Biochemist: The target is a putative transcriptional regulator from Lacticaseibacillus paracasei, possibly just one domain of it: MNERVLGHFLRYKRTHADRAKFDVPDIKHRTPGLTRDEVATLANVSTDWYTRIEQGRTGVSASADVLRDLCKTLKLNQAETNYIFNLAEEIPPTTDQSTSYDSVQRFVDEQMPNPAFALDQNLTVVAANKMYTAILWQLF

The starting design is a 69-residue minibinder: SRLSLETLRRGAQTIGDINYAQGGYLSPAEERVAEILIRQLKKYPDSDLAKFLIEELERYLREARANRQ

Folding the sequences together gives this model.
């Protein structure tokens, strides 16, 4: 499951990439974004392997080092990099300091009656309102 | 004010995990959570991550609604 979402996100970033920011040929009549060959070349991996990762194929995985290289190749920001590593169940290379959680709890409570919650970088719930808790309780 | 993007990302991933575990189904309450997440993610119009997560949540909602009918 997470392999499919990870592959889908990589494809999303690849197809929405601004070619001018990458060391690739200027091909004006092509679909926007990078080709799989271009990403594989820039990340120093085989095109066949990269294609299998994008497709979310079972039994194909990327090491933390390869994921780091892909994130750098696609010029992902920290939020996007964290997302990729969370989908792959790896520890992200950099962890930002969290803001004060007391103000976060107040904000989450102000969303009532709408369900709202907040997590930190370790997937620990740091704030949740009563509507979200009631809904979550029904799921488990 | 708005929820942080990281909070919304984790919520979207949780809804996706629930949808998968339930065979493409979401309860009405889970659908309401997904709709709230989409509304909050739209407050990040310049974020590719937010745009992607909206598309994924909308797909989960379409699947769940189709399965209910």
């Amino acid at each position: 499951m997470n392999e499919r979402v990870l592959g889908h996100f990589l494809r999303y970033k690849r197809t929405h990439a601004d070619r001018a920011k990458f060391d690739v040929p200027d091909i004006k009549h092509r679909t926007p974004g990078l080709t799989r060959d271009e990403v594989a070349t820039l990340a120093n991996v085989s095109t066949d392997w990269y294609t299998r990762i994008e497709q979310g194929r079972t039994g194909v995985s990327a090491s933390a080092d390869v994921l780091r290289d892909l994130c750098k190749t696609l010029k992902l920001n920290q939020a996007e990099t964290n997302y990729i590593f969370n989908l792959a169940e790896e520890i992200p290379p950099t962890t930002d300091q969290s803001t004060s959680y007391d103000s976060v709890q107040r904000f989450v409570d102000e969303q009532m009656p709408n369900p709202a919650f907040a997590l930190d970088q370790n997937l620990t719930v740091v704030a949740a309102n009563k509507m979200y808790t009631a809904i979550l309780w029904q799921l488990f | 004010s708005r929820l942080s993007l990281e909070t919304l990302r984790r919520g979207a991933q949780t809804i996706g995990d629930i949808n998968y575990a339930q065979g493409g189904y979401l309860s009405p309450a889970e659908e309401r959570v997904a709709e709230i997440l989409i509304r909050q993610l739209k407050k990040y119009p310049d974020s590719d991550l937010a745009k992607f997560l909206i598309e994924e949540l909308e797909r989960y909602l379409r699947e769940a609604r189709a399965n209910r009918q």

Where does it sit?

Structural biologist: Its third helix lies against a helical face of the target that includes Val5, Phe9, Tyr12 and Tyr83. Its first helix reaches target Tyr83 and Leu87, and its second meets target Pro115 and Ile135. All the structures and binding changes here are computed, not measured. Each variant is compared with the reference, the best design up to that point.

Biochemist: Comment on whether E30D favours or disfavours binding.

Structural biologist: It is predicted to favour binding, and becomes the reference. The binder adopts a different pose, but neither glutamate nor the shorter aspartate at this second-helix position keeps a lasting hold on the target, so the contacts don't explain the gain.

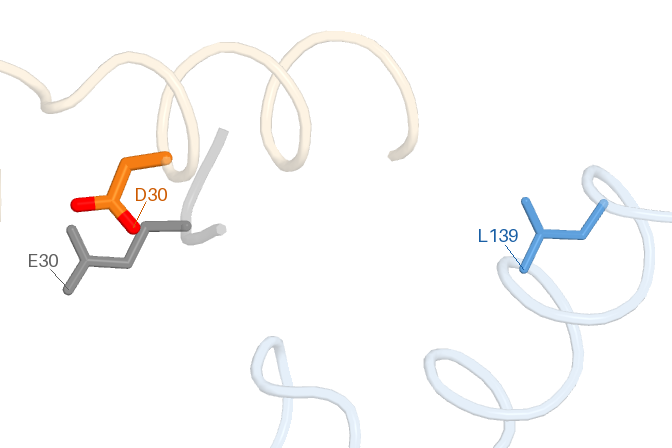
E30D near target Leu139, with the old side chain gray, the new one orange and target residues blue. These views use one predicted model apiece and draw its polar contacts as dashes; the text goes by what most predictions agree on, which may be fewer bonds.

Biochemist: Should I expect R10E with D48N to boost binding?

Structural biologist: No, expect a steep decline, with no reliable pose. Binder Arg10 grazes target Asp109, so glutamate would put like charges together. Binder Asp48 forms a salt bridge with target Lys13, which neutral asparagine cannot keep. Either could be responsible.

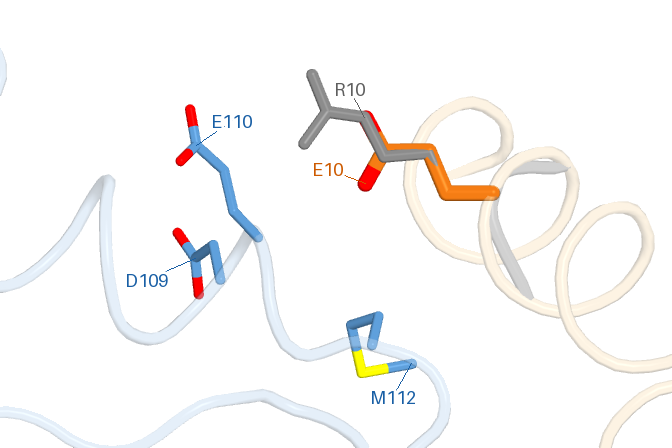
R10E with target Asp109, Glu110 and Met112, the variant overlaid on the earlier pose.

Biochemist: What do R9A and V33I do to binding?

Structural biologist: They strengthen predicted binding, and both are kept. Binder Ala9 still rests against target Tyr83, so that contact needs no long side chain. Binder Ile33 gives up valine's contact with target Pro113. The pose shifts, and binder Glu6 gains a hydrogen bond to target Asn82, while binder Gln13 and Leu49 settle against target Leu87 and Glu80, respectively. The new seating may explain the gain.

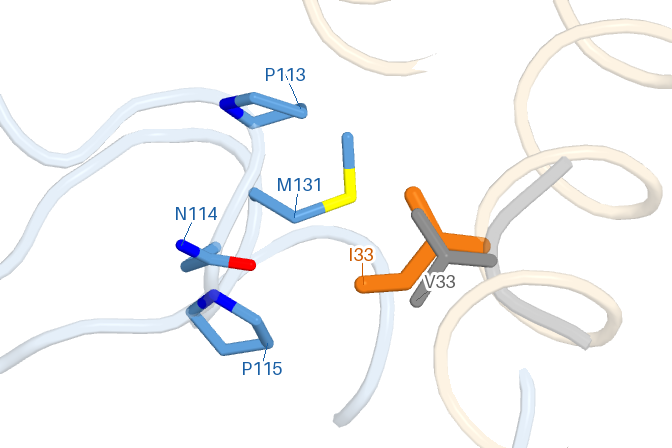
V33I with target Pro113, Asn114, Pro115 and Met131.

Biochemist: Do Y20W and F52L favour or disfavour binding?

Structural biologist: They strongly disfavour it in the prediction, leaving no dependable pose. In the reference, binder Tyr20 leans on target Met1, and binder Phe52 nestles among target Val5, His8, Phe9, Tyr12 and Tyr83. Leucine probably fills that aromatic pocket poorly, though the bulkier tryptophan may also hurt.

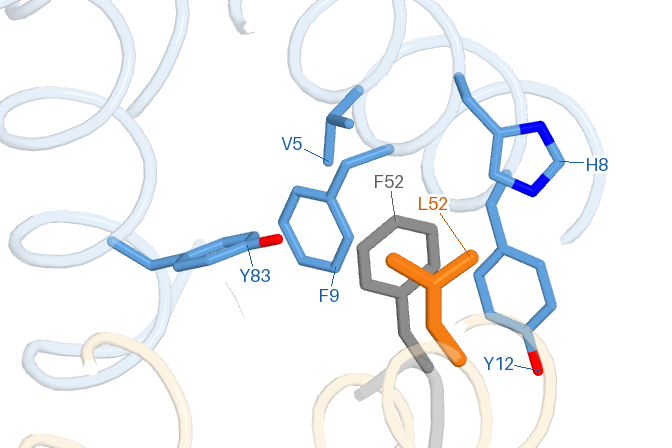
F52L among target Val5, His8, Phe9, Tyr12 and Tyr83.

Biochemist: Should I expect a boost from L3M with E55Q?

Structural biologist: No, expect no real change, so the reference stays. Met3, in the binder's N-terminal loop, only brushes target Met131, and binder position 55 skims target Tyr12 with or without its charge. Both seem peripheral in this pose.

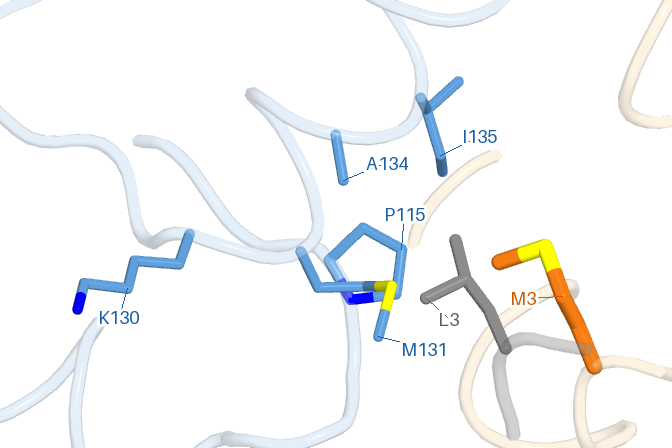
L3M with target Pro115, Lys130, Met131, Ala134 and Ile135.

Biochemist: What does L53F do to binding?

Structural biologist: It sharply weakens predicted binding, and the binder cannot be placed with confidence. Leu53, on the binder's third helix, fits against target Tyr83. Phenylalanine is hydrophobic too, so the likely trouble is shape: a larger, rigid ring where leucine already fits.

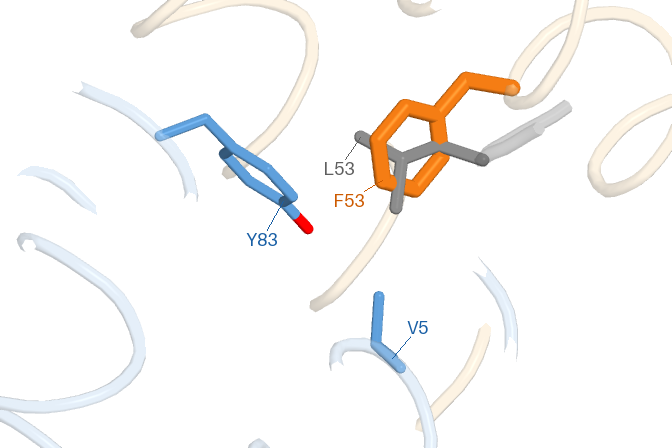
L53F beside target Val5 and Tyr83.

Biochemist: Comment on R2M, L3M, T7A and T14E together.

Structural biologist: They favour binding in the model, and form the new reference. None of the old residues has a persistent target contact. Now the pose shifts and the binder's N-terminal loop lines up with a target strand: binder Met2 and Ser4 make backbone-to-backbone hydrogen bonds with target Val125, and binder Met3 lies against that valine. Binder Ala7 meets target Val126, while binder Glu14 contacts target Lys130 and binder Asp30 forms a salt bridge to it.

A strand edge offers backbone groups to pair with, and a lysine suits acidic neighbours, so both additions plausibly help. No single mutation can take the credit.

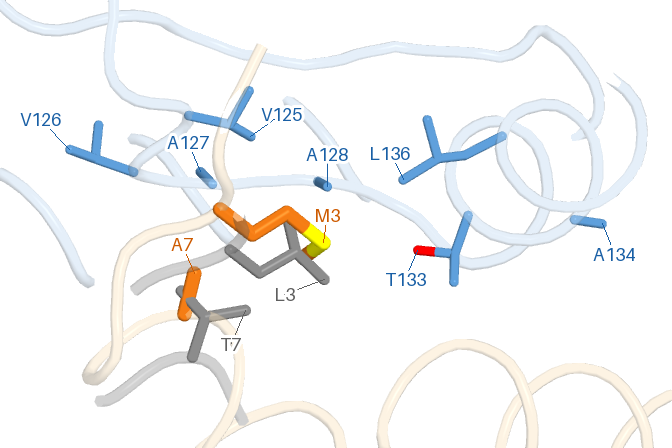
L3M and T7A near target Val125, Val126, Ala127 and Ala128.

Biochemist: Are L5F, Q13R, I36F and E56K likely to boost binding?

Structural biologist: No, a large decline is predicted, without a trustworthy pose. Binder Gln13 sits against target Leu87, and binder Ile36 against target Thr133 and Trp137, so added charge or bulk could disturb those fits. Binder Leu5 and Glu56 touch the target only lightly. The culprit is unresolved.

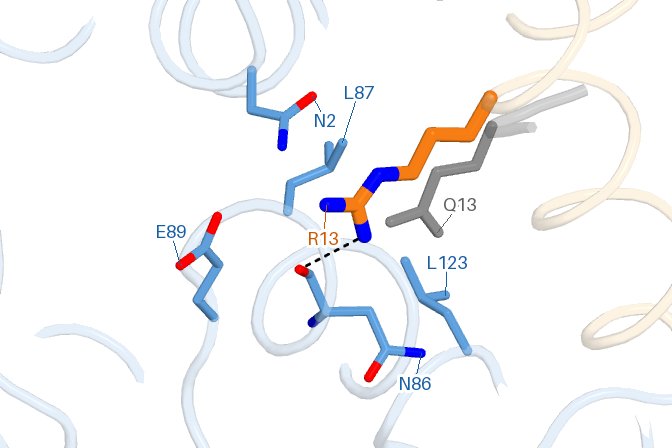
Q13R near target Asn2, Asn86, Leu87 and Glu89.

Biochemist: What happens to binding with E14L, L49V, E56R and R59Q?

Structural biologist: It is predicted to weaken greatly, and no convincing pose emerges. Binder Leu49 spans target Phe9, Ala79, Glu80 and Tyr83, and the shorter valine may leave a gap. E14L also removes an acid beside target Lys130. Binder Glu56 and Arg59 merely graze the target around His8.

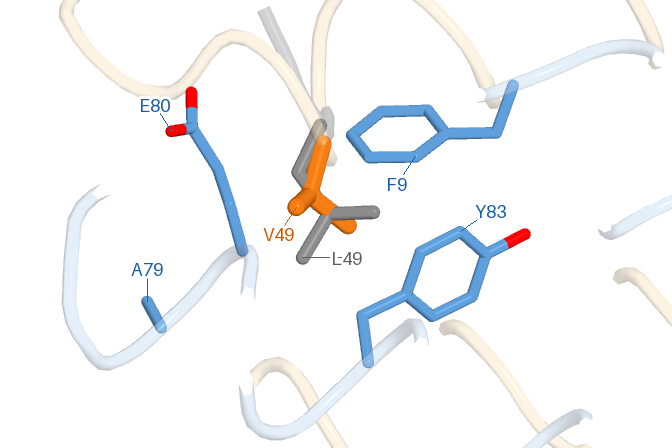
L49V among target Phe9, Ala79, Glu80 and Tyr83.

Biochemist: Does E6R favour or disfavour binding?

Structural biologist: It does neither in the prediction, and isn't kept. Binder Glu6 now just brushes target Ala79 and Asn82, whereas arginine reaches target Tyr101. This first-helix position appears to tolerate either charge, and the new contact brings no evident benefit.

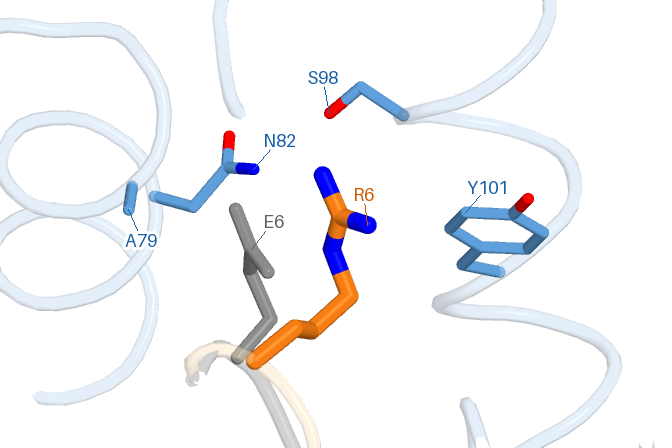
E6R with target Ala79, Asn82, Ser98 and Tyr101.

Biochemist: Should I expect A7G with Q13N to boost binding?

Structural biologist: No, expect a decline. Binder Gly7 loses alanine's contact with target Val126, and the shorter binder Asn13 hardly reaches target Leu87. Binder Met2 and Met3 also let go of target Val125, and binder Ile33 leaves target Lys130. Trimming these first-helix side chains seems to loosen neighbouring contacts, and glycine may also destabilize the helix.

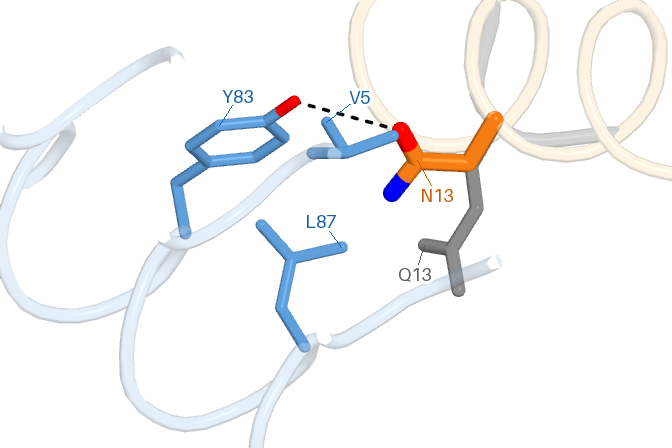
Q13N with target Val5, Tyr83 and Leu87, the old binder overlaid on the new pose.

Biochemist: What do M2R, D30S, K51F and F52Y do to binding?

Structural biologist: They weaken it severely in the model, and the pose becomes uncertain. Serine at binder position 30 cannot keep the salt bridge to target Lys130, and tyrosine at 52 brings a hydroxyl into a largely hydrophobic pocket. Binder Met2, which pairs with the target strand, and Lys51, which skims target Tyr12, change too, so the blame can't be assigned.

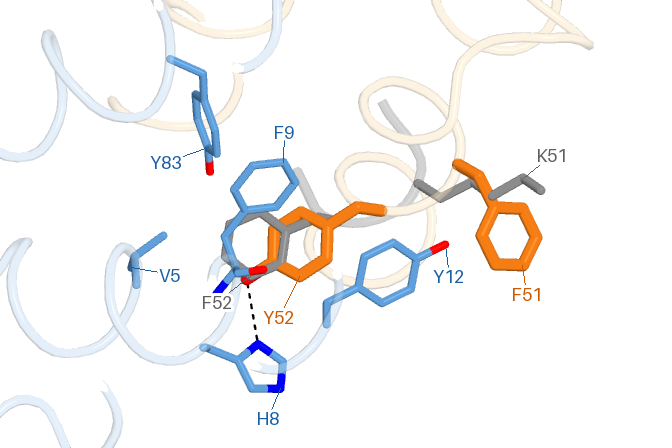
F52Y and K51F with target Val5, His8, Phe9, Tyr12 and Tyr83.

Biochemist: Comment on whether L5A, A7L, L49A and E56D favour binding.

Structural biologist: They are predicted to disfavour it heavily, with no credible pose. Alanine at binder position 49 removes most of the side chain that covers target Phe9 and Tyr83, while leucine at 7 may crowd target Val126. Those look likelier causes than the lightly engaged binder positions 5 and 56.

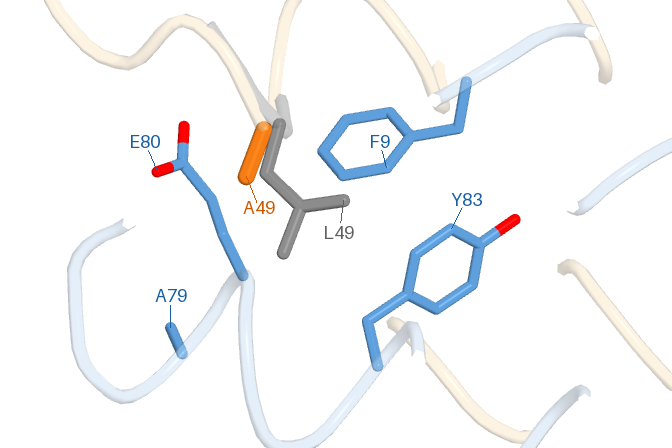
L49A with target Phe9, Ala79, Glu80 and Tyr83, the variant overlaid on the earlier pose.

Biochemist: Would G16A boost binding?

Structural biologist: No, expect about the same, and the reference stands. Alanine generally suits a helix better than glycine, but here a faint contact with target Met1 disappears, as does binder Leu49's contact with target Glu80. Neither loss seems to matter much.

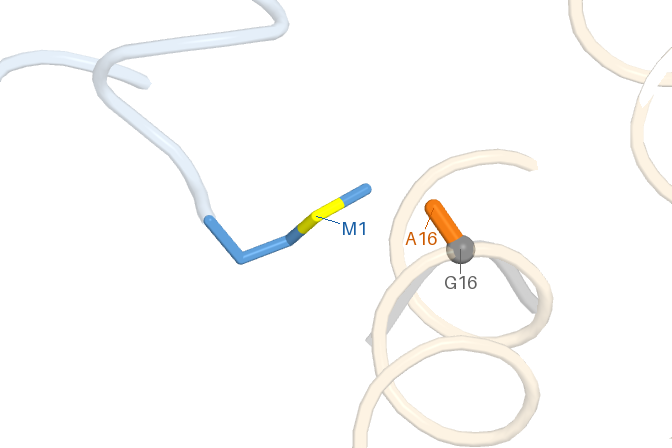
G16A near target Met1.

Biochemist: What does R39F do to binding?

Structural biologist: Nothing notable; predicted binding holds steady, so it isn't adopted. Arg39, on the binder's second helix, grazes target Trp137, while phenylalanine lies against target Phe140. An extra aromatic contact is apparently not enough by itself.

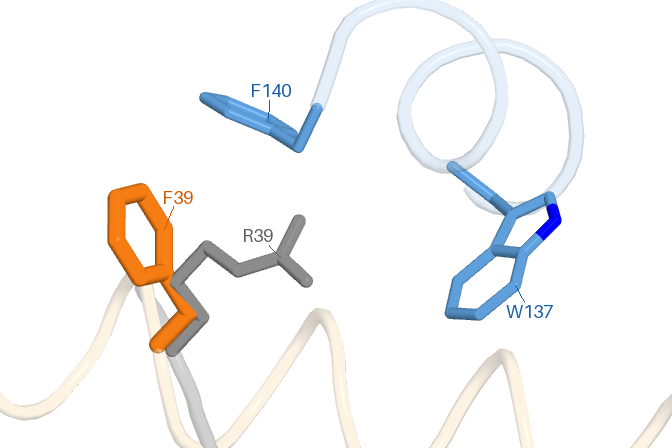
R39F with target Trp137 and Phe140.

Biochemist: Do I33V, D48P, E55R and Y60V favour or disfavour binding?

Structural biologist: The prediction is that they disfavour it. Binder Pro48 loses the salt bridge to target Lys13 and most of the contact with target Tyr12, and binder Val60 cannot reach target Met1 as tyrosine does. Binder Val33 adds target Ala134, and binder Arg55 lies closer against target Tyr12, but the losses seem to outweigh these gains.

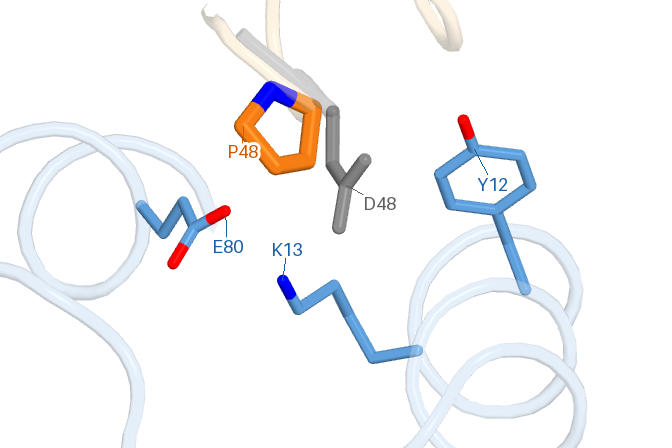
D48P with target Tyr12, Lys13 and Glu80.

Biochemist: Should I expect a boost from L5F, I33T, R39D and E56L?

Structural biologist: No, a decline is likely. Binder Phe5 makes fuller contact with target Ala79 and Leu56 stays marginal, but binder Thr33 and Asp39 lose touch with target Lys130 and Trp137, respectively. The pose shifts, and the binder's N-terminal loop loses its backbone pairing with target Val125, which may be the main cost.

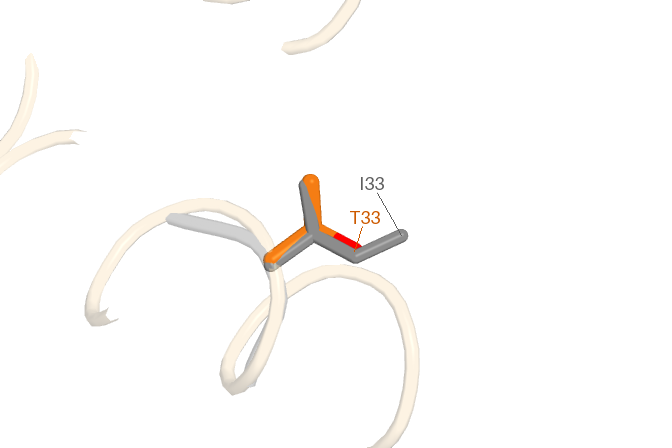
I33T, the old binder overlaid on the new pose, with no target residue near enough to draw.

Biochemist: What do A9G, Q13M, L49V and E55Q do to binding?

Structural biologist: They weaken predicted binding drastically, and no reliable pose remains. Binder Ala9 and Leu49 both touch target Tyr83, and both shrink. Binder Gln13 also changes beside target Leu87, while position 55 is peripheral. Every variant that shortens Leu49 fares very poorly, though always alongside other mutations.

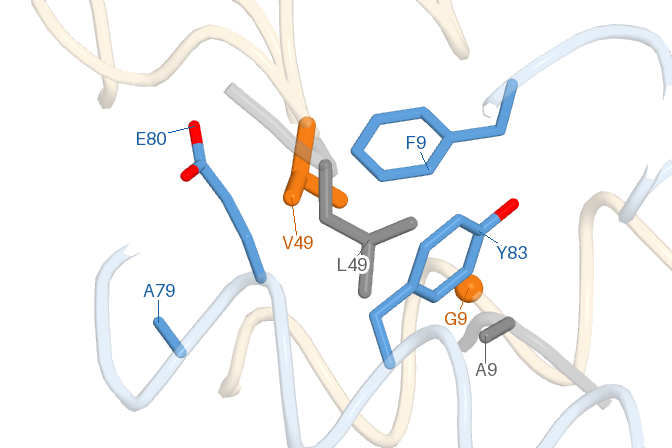
L49V and A9G with target Phe9, Ala79, Glu80 and Tyr83.

Biochemist: Which design is best overall?

Structural biologist: The one carrying R2M, L3M, T7A, R9A, T14E, E30D and V33I. It is predicted to bind far better than the start, with a confidently modelled interface: SMMSLEALARGAQEIGDINYAQGGYLSPADERIAEILIRQLKKYPDSDLAKFLIEELERYLREARANRQ

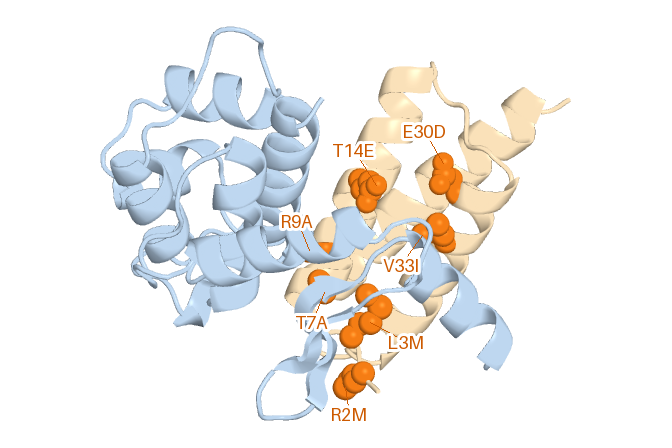
The final complex, with the target pale blue, the binder pale orange and the side chains that differ from the start as orange spheres.

Biochemist: So what does this target want from a binder?

Structural biologist: The predictions favour a closely fitted hydrophobic centre on the binder's third helix: Phe52 in the pocket between target Val5, Phe9, Tyr12 and Tyr83, flanked by leucines at 49 and 53. On the first helix they favour alanines at 7 and 9, against target Val126 and Tyr83, and Gln13 reaching target Leu87.

They also favour an N-terminal loop that pairs with the backbone of target Val125, binder Ile36 against target Trp137, and acids facing the target's lysines: binder Asp48 for Lys13, and binder Asp30 and Glu14 for Lys130.

Avoid phenylalanine at binder position 53, the one loss traced to a single mutation. More tentatively, avoid shrinking Leu49, replacing Phe52, putting glycine at 7 or 9, or removing those acids. The changes at binder positions 6, 16 and 39 that are tried alone bring no predicted gain.